Fitting a minibinder to peptide deformylase

This site on bacterial peptide deformylase mixes greasy side chains, exposed backbone and charges of both signs. A binder has to cover nonpolar surface while finding partners for the polar groups it takes away from water. No binding experiments lie behind this account: all structures and outcomes are computed by a predictive model.

The target sequence: MAVLKIVTLPHPVLKEKTKPVTAFNDAKLNQLISDMAETMYDAPGVGLAANQVGISLSLAVIDVEWKEPLEKKHTKTAPKSYKIFINPEVLEKSGPIEFEEGCLSLPAVTGVTKRYNQVTVKYQDPSGKSHTLKAEGILAVALQHETDHLNGKLYIDHLGPLKRDLVLKRYKKTRR

The starting binder, 79 residues long: DLEEEIAELKRQFARVLRAFEEFMEYIAKQRAGELSSSSDSGYGNPYFSPENADQIAWYYIKMMRRIARPIEAAERELQ

This is the structural model for those sequences.
Amino acid sequence: MAVLKIVTLPHPVLKEKTKPVTAFNDAKLNQLISDMAETMYDAPGVGLAANQVGISLSLAVIDVEWKEPLEKKHTKTAPKSYKIFINPEVLEKSGPIEFEEGCLSLPAVTGVTKRYNQVTVKYQDPSGKSHTLKAEGILAVALQHETDHLNGKLYIDHLGPLKRDLVLKRYKKTRR
Amino acid sequence: DLEEEIAELKRQFARVLRAFEEFMEYIAKQRAGELSSSSDSGYGNPYFSPENADQIAWYYIKMMRRIARPIEAAERELQ
């Protein structure tokens, strides 16, 4: 497993709709999934889309339950158990909320977005089998966030123009 | 240049820390029954589930760790 480089704005792959995954039970796909999960955990993040590592495929990994070890070894943790979302599509959403979002492709900046607390998502697993998931809470927000990435959208696209400009201004200040 | 980068990163860290503290204060008040019943709009992060509080807390911890790493790296370069 390898930690991949996370691409950041203004890399154009982040603003492009990804290509569907069409090859399943595929060794290259499984290796990418494994590398993306390791990359997500190393960051650390709760989700990662393939175009955030420069690969234009409709693929994301999410783990909202992992509790990483703190420096003290006696700190309780929860195990790594990421979920794989291939060709995901948000079918329904309800329960409007506001949420403080950050993005691995916009390091060190955050913004308050309007999201939905509940979503229904259709997706495929690595064997190509279709699933439908009703998600809520952080998992619902993560699914919306990652599905946006796969459609070439970032969380700043949910902000009004003034707030988006402010977030981008702060972002530029953290870049050399 | 590098000092300005560090200063901005520290401001971003403080912003996320403030958001985390506000979330934790909200959860503490909710558990004590001290919140008004005006939260039926469904808007706002603290309203969607107290049962998700642990996941939200760890989400904030991860954001803070992501900002802390480049601060530490930049401070090492400055030395």

The binder approaches the target with two helices and a connecting loop. Every edit below is made in the binder. Each variant is built from, and compared with, the reference, meaning the best design so far. Edits arrive in groups, so an outcome belongs to the whole group.

The first variant changes Glu5 to Gln and Tyr60 to Phe, and computed binding goes up. In helix 1, Glu5 had a salt bridge with target Arg176; neutral Gln gives that up, stays against target Thr174 and hydrogen-bonds to its backbone. In helix 2, Tyr60 only grazed target Glu100, whereas Phe rests against it, as binder Ala19 now does too. Dropping the hydroxyl may allow a closer fit. Both edits enter the reference.

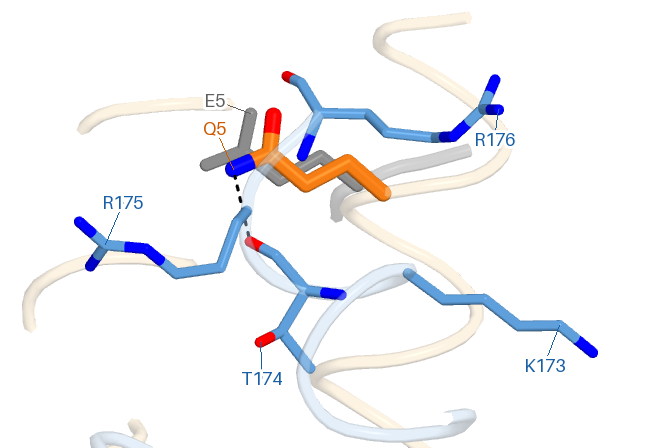
Glu5 to Gln near target Thr174 and Arg176, with the old side chain gray, the new one orange and target residues blue. Only one of the repeated predictions is pictured each time, with dashes for its possible hydrogen bonds; the text counts only contacts that most of the models share.

Leu9 to Gln, Gln12 to Met and Arg65 to Asn together bring a large predicted loss, and the model cannot place the binder reliably. In the reference, helix 1 sets Leu9 against target Thr174 and Gln12 against target Ala108, Val109 and Arg170. Arg65, in helix 2, pairs with target Glu68, a salt bridge that short, neutral Asn cannot make.

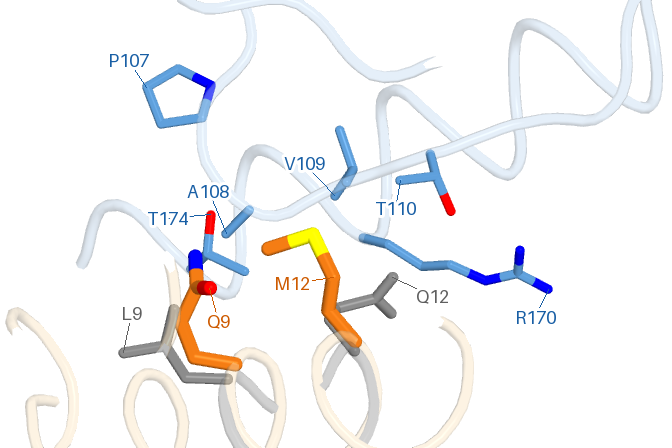
Gln12 to Met and Leu9 to Gln, overlaid on the reference pose, near target Ala108, Val109, Arg170 and Thr174.

With Glu8 to Asn, Glu51 to Asp and Arg69 to Ser, the variant comes out behind in the prediction. Asn8 hydrogen-bonds to the backbone of target Lys173 but loses Glu8's contact with target Arg170 and Thr174. Asp51 escapes the like charge of target Glu65, while Ser69 gives up arginine's hydrogen bonds to the backbone of target Asp42 and Ala43. The shorter side chains seem to surrender more than they gain.

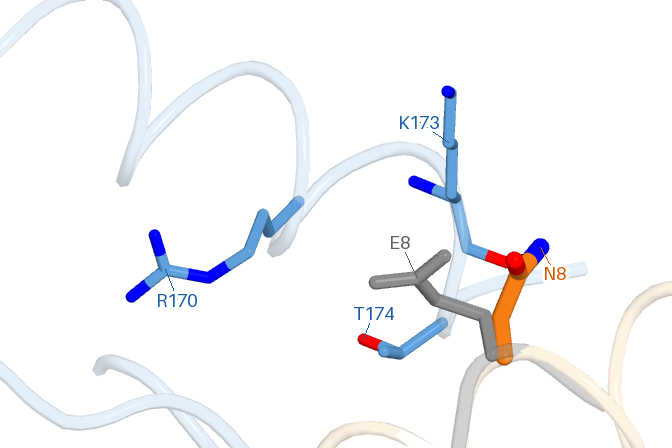
Glu8 to Asn beside target Arg170, Lys173 and Thr174.

Changing Arg15 to Glu and Pro46 to Leu sends computed binding sharply down. Arg15, in helix 1, lies near target Arg170, so reversing its charge looks attractive, yet no dependable pose emerges. Replacing Pro46, which touches target Ile97, may also loosen the loop.

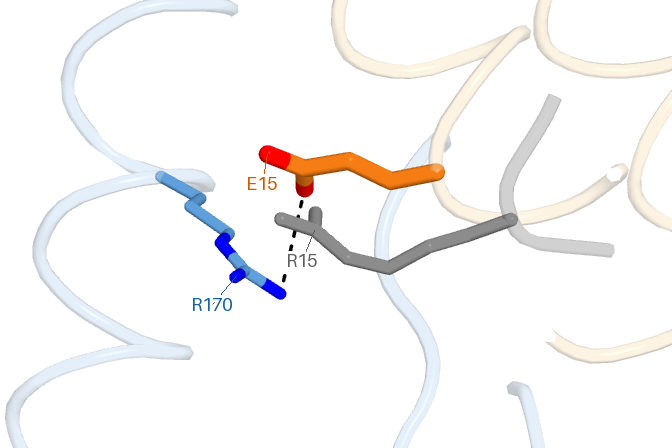
Arg15 to Glu with target Arg170.

Next come Gln5 to Met and Gln12 to Phe, for a large predicted loss. The binder's position becomes uncertain. Met lacks the amide that suits the backbone of target Thr174, and a rigid phenyl ring may fit poorly where flexible Gln12 lies along target Ala108, Val109 and Arg170.

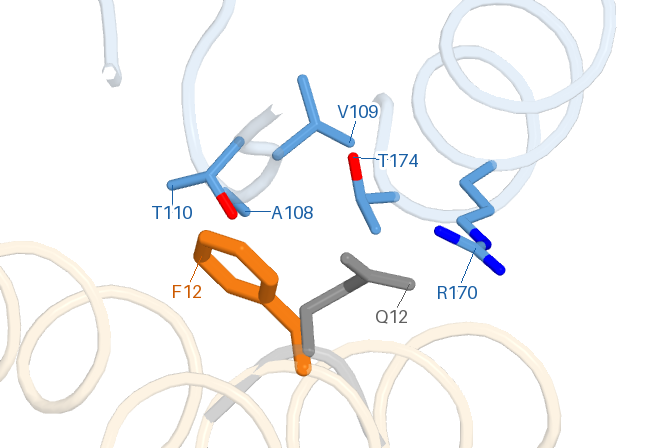
Gln12 to Phe among target Ala108, Val109, Thr110, Arg170 and Thr174.

The variant carrying Ile56 to Met and Tyr59 to Arg falls far behind in the prediction, without a trustworthy pose. In the reference, both helix 2 residues lie against target Phe99 and Ile138. Tyr59 also touches target Val46 and hydrogen-bonds to the backbone of target Glu100 and Gly102. Arg can donate hydrogen bonds, but would bring a charge into greasy surroundings.

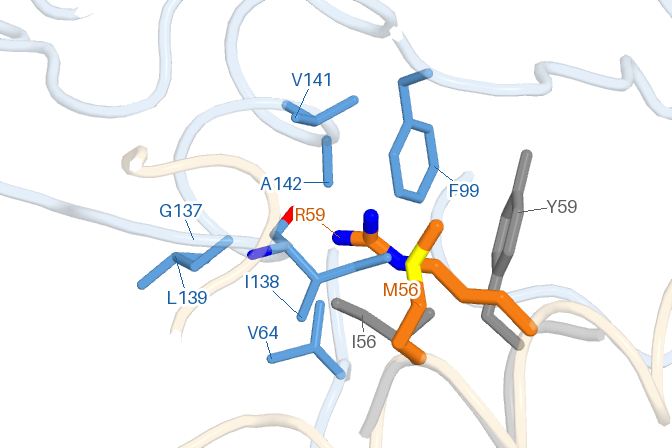
Tyr59 to Arg and Ile56 to Met, overlaid on the reference pose, near target Val64, Phe99 and Ile138.

Gln12 to Met, Arg65 to Gln and Ile67 to Glu also drive computed binding far down, and the model settles on no clear arrangement. Gln65 lacks the charge to pair with target Glu68. Glu67 would put a carboxylate where isoleucine, in helix 2, covers target Ala108, right beside the altered position 12.

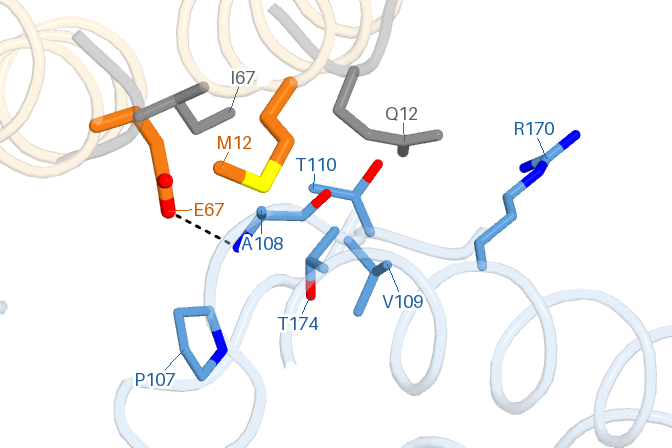
Gln12 to Met and Ile67 to Glu around target Ala108, Val109 and Arg170.

A large predicted loss follows Glu51 to Trp, Phe60 to Lys and Ile67 to Trp. Trp51 removes a like charge near target Glu65, and Lys60 could in principle pair with target Glu100, but the complex is too uncertain to show either benefit. The bulky indoles, or the loss of Phe60's ring, may spoil the fit.

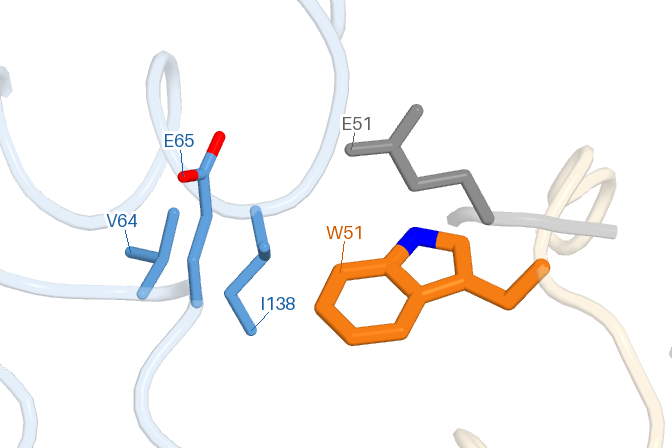
Glu51 to Trp, overlaid on the reference pose, near target Val64, Glu65 and Ile138.

For Gly44 to Asp, Ile61 to Arg and Ile67 to Val, computed binding goes down. Gly44 in the loop brushed target Pro96 and Ile97, and Ile61 in helix 2 brushed target Leu70; their charged replacements find no lasting partner. Val67 still touches target Ala108, but binder Tyr43 leaves target Pro96. Replacing the flexible glycine may have shifted the loop.

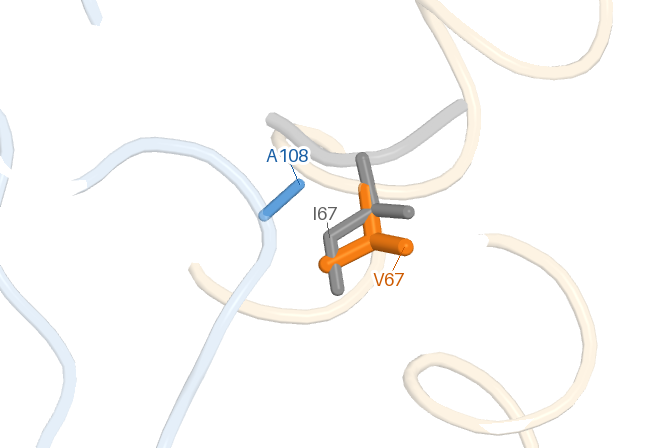
Ile67 to Val next to target Ala108.

Arg15 to Glu, this time with Phe60 to Tyr, comes out far behind in the prediction, with the binding mode unresolved. Tyr60 restores the starting residue beside target Glu100. Both variants containing Glu15 fare badly, which suggests that proximity to target Arg170 is an incomplete guide to this position.

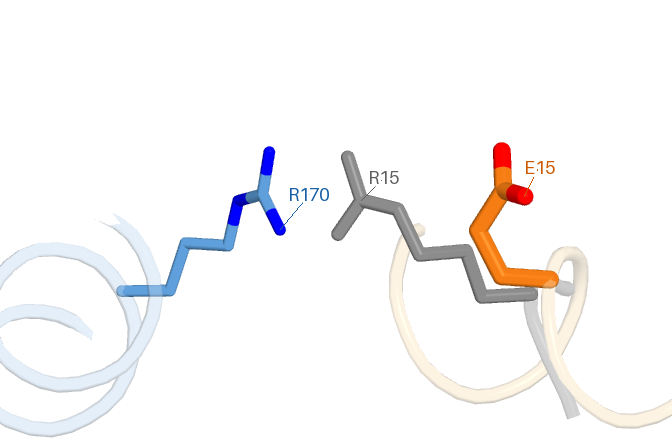
Arg15 to Glu, overlaid on the reference pose, with target Arg170.

Ala19 to Thr, Tyr43 to Met and Phe48 to Met leave computed binding about level. Thr19, in helix 1, adds a hydrogen bond to target Glu100. In the loop, Met43 meets target Phe99 where tyrosine met target Pro96 and Ile97, and Met48 drops a faint contact with target Asn117. The exchanges may roughly cancel, and the reference stays as it is.

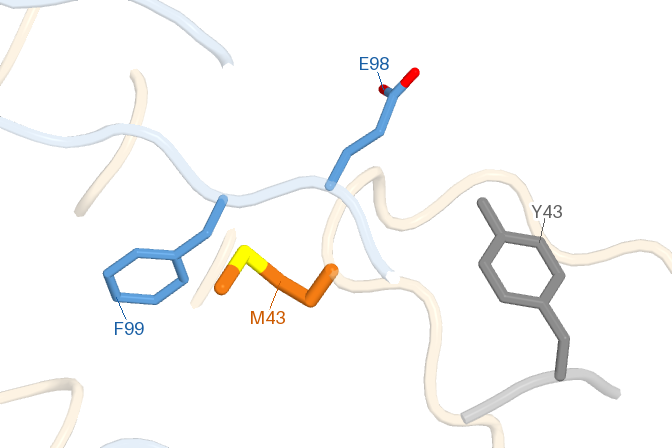
Tyr43 to Met near target Glu98 and Phe99, with the earlier binder overlaid on the new pose.

Pairing Arg15 to Asp with Val16 to His produces a large predicted loss. Locally it looks appealing: Asp15 forms a salt bridge with target Arg170, and His16 hydrogen-bonds to target Thr110, which valine hardly reached. However, binder Gln12 leaves target Arg170, and binder Ala19 and Phe60 leave target Glu100. The new polar bonds may come at the expense of the surrounding fit.

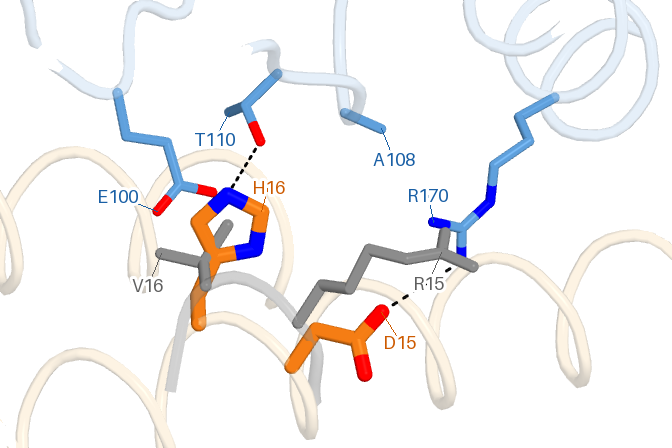
Arg15 to Asp and Val16 to His among target Glu100, Ala108, Thr110 and Arg170.

Computed binding drops steeply with Glu8 to Ile, Phe48 to Pro and Asp54 to Ser. Ile8 keeps target Lys173 and Thr174 but loses target Arg170, and Pro48 makes no stable contact. In helix 2, Ser54 replaces a salt bridge to target Lys67 with a hydrogen bond. Binder Gln12 also moves from target Ala108 and Arg170 to Thr110. Removing acids that face basic residues plausibly contributes.

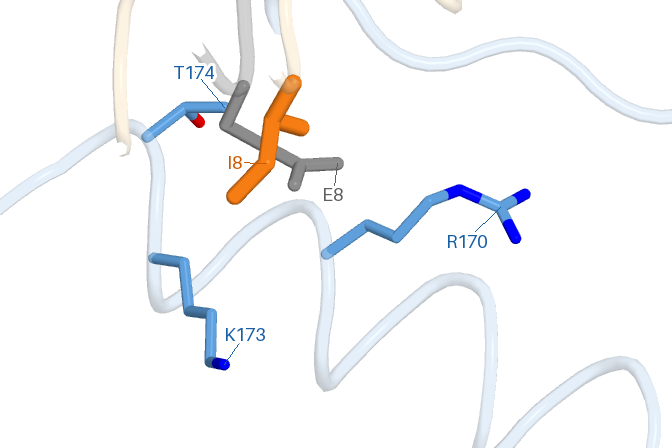
Glu8 to Ile beside target Arg170, Lys173 and Thr174.

With Pro46 to Val, Gln55 to Asp and Pro70 to Glu, the variant comes out ahead in the prediction. Binder Val46 keeps target Ile97 and adds target Asn117. Asp55 gives up glutamine's contact with target Ile138 and sits near the like charge of target Glu65, but forms a salt bridge with target Lys67. Glu70, in helix 2, pairs with target Arg175, where proline had no steady partner.

The loop also adjusts: binder Gly42 makes a backbone hydrogen bond with target Glu98, and binder Tyr43 trades target Pro96 for Phe99. Better charge pairing and a better seated loop could both contribute. All three edits are carried into the reference.

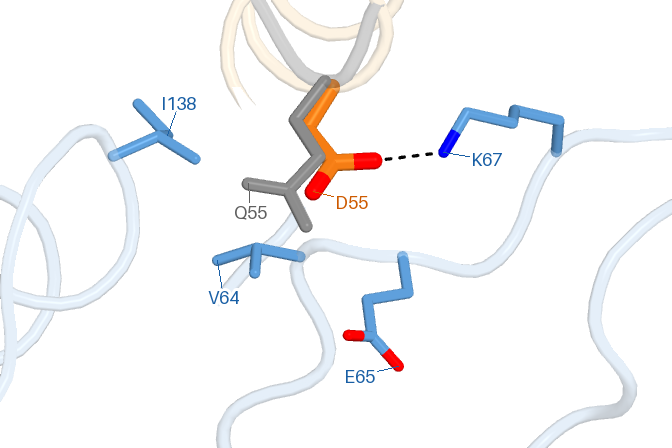
Gln55 to Asp among target Val64, Glu65, Lys67 and Ile138.

Gln5 to Tyr and Tyr59 to Ala give a large predicted loss, leaving the binder with no well-defined position. Tyr5 replaces the amide at target Thr174 with a bulky ring. Ala59 can neither fill the space among target Val46, Phe99 and Ile138 nor reach the backbone nearby, a likely cost.

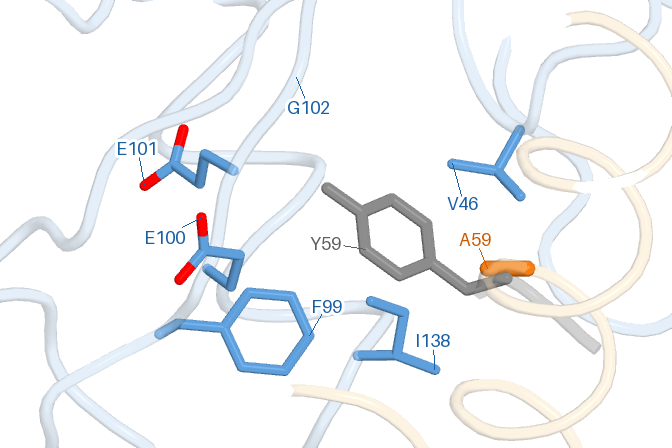
Tyr59 to Ala, overlaid on the reference pose, among target Val46, Phe99, Glu100, Gly102 and Ile138.

After Asp55 to Arg, Arg65 to Leu and Arg66 to Asn, computed binding is far lower and the pose doubtful. Arg55 might suit target Glu65 but would face the positive target Lys67, and Leu65 cannot pair with target Glu68. Asn66 probably lacks the reach of arginine, which extends from helix 2 to target Ala43, Pro44 and Leu104 and hydrogen-bonds to that proline's backbone.

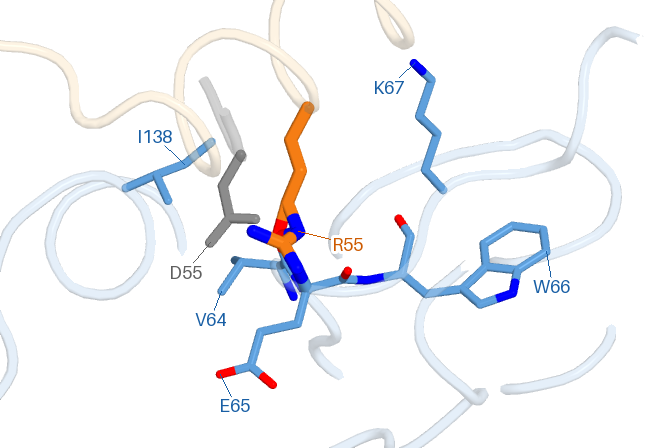
Asp55 to Arg near target Val64, Glu65 and Lys67.

Gln12 to Lys, Phe60 to Leu and Arg66 to Ile land far behind in the prediction, with no convincing placement. Lys12 would bring positive charge toward target Arg170, Leu60 removes the ring against target Glu100, and the Ile66 side chain cannot hydrogen-bond to target Pro44. Any of these could be responsible.

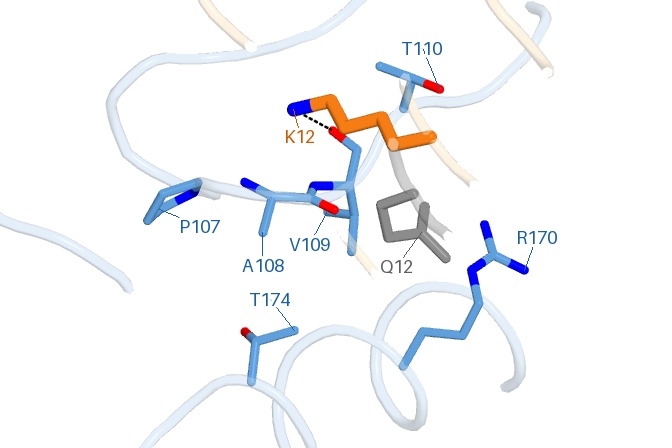
Gln12 to Lys near target Ala108, Val109 and Arg170.

Combining Gly42 to Leu with Asp55 to Tyr results in a large predicted loss, and the model cannot say where the binder sits. Tyr55 forfeits the charge pairing with target Lys67. Leu42 still has a backbone to offer target Glu98, but may not allow the loop shape that glycine does.

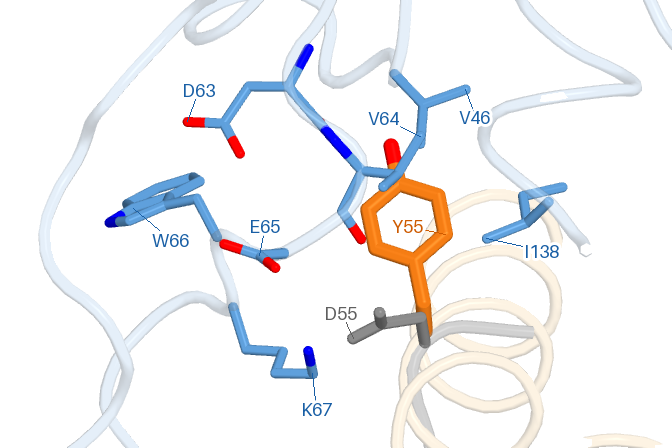
Asp55 to Tyr, overlaid on the reference pose, near target Val64, Glu65, Lys67 and Ile138.

The best design overall carries Glu5 to Gln, Pro46 to Val, Gln55 to Asp, Tyr60 to Phe and Pro70 to Glu. It comes out far ahead of the start in the prediction, and the model is confident of its interface.

The final sequence: DLEEQIAELKRQFARVLRAFEEFMEYIAKQRAGELSSSSDSGYGNVYFSPENADDIAWYFIKMMRRIAREIEAAERELQ

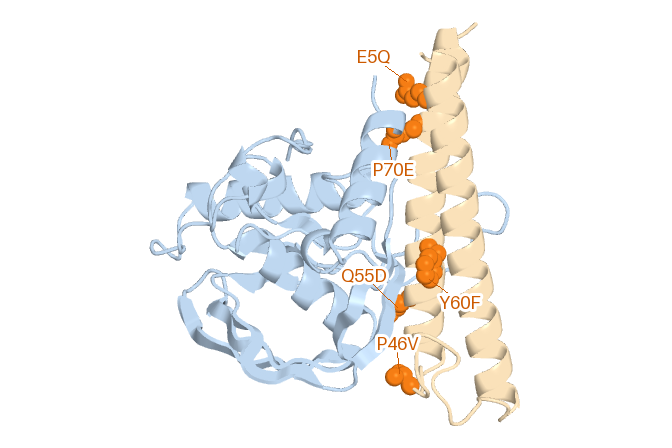
The final complex, with the target pale blue, the binder pale orange and side chains that differ from the start as orange spheres.

The predictions favor a nonpolar center on helix 2, though no edit was tested alone. Binder Ile56 and Tyr59 cover target Phe99 and Ile138, with the tyrosine also bonding to target backbone. Binder Phe60 rests on target Glu100, and binder Ile67 on target Ala108. Around this center, they favor matched charges: acids at binder positions 54 and 55 for target Lys67, binder Glu70 for target Arg175 and binder Arg65 for target Glu68. Long arginines at binder positions 66 and 69 reach the backbone of target Pro44 and Ala43.

On helix 1, the predictions favor Gln5 and Leu9 at target Thr174, Glu8 beside target Arg170 and Lys173, and Gln12 along target Ala108 and Val109. Binder Arg15 stays despite its like-charged neighbor; in the final model it pairs with target Glu100 and hydrogen-bonds to target Thr110. In the loop, binder Gly42, Tyr43 and Val46 follow the target strand from Ile97 to Phe99. The computed losses argue against an acid at binder position 15, against replacing Gln12, Tyr59 or the arginines of helix 2, and against adding a polar bond at the cost of the packing around it.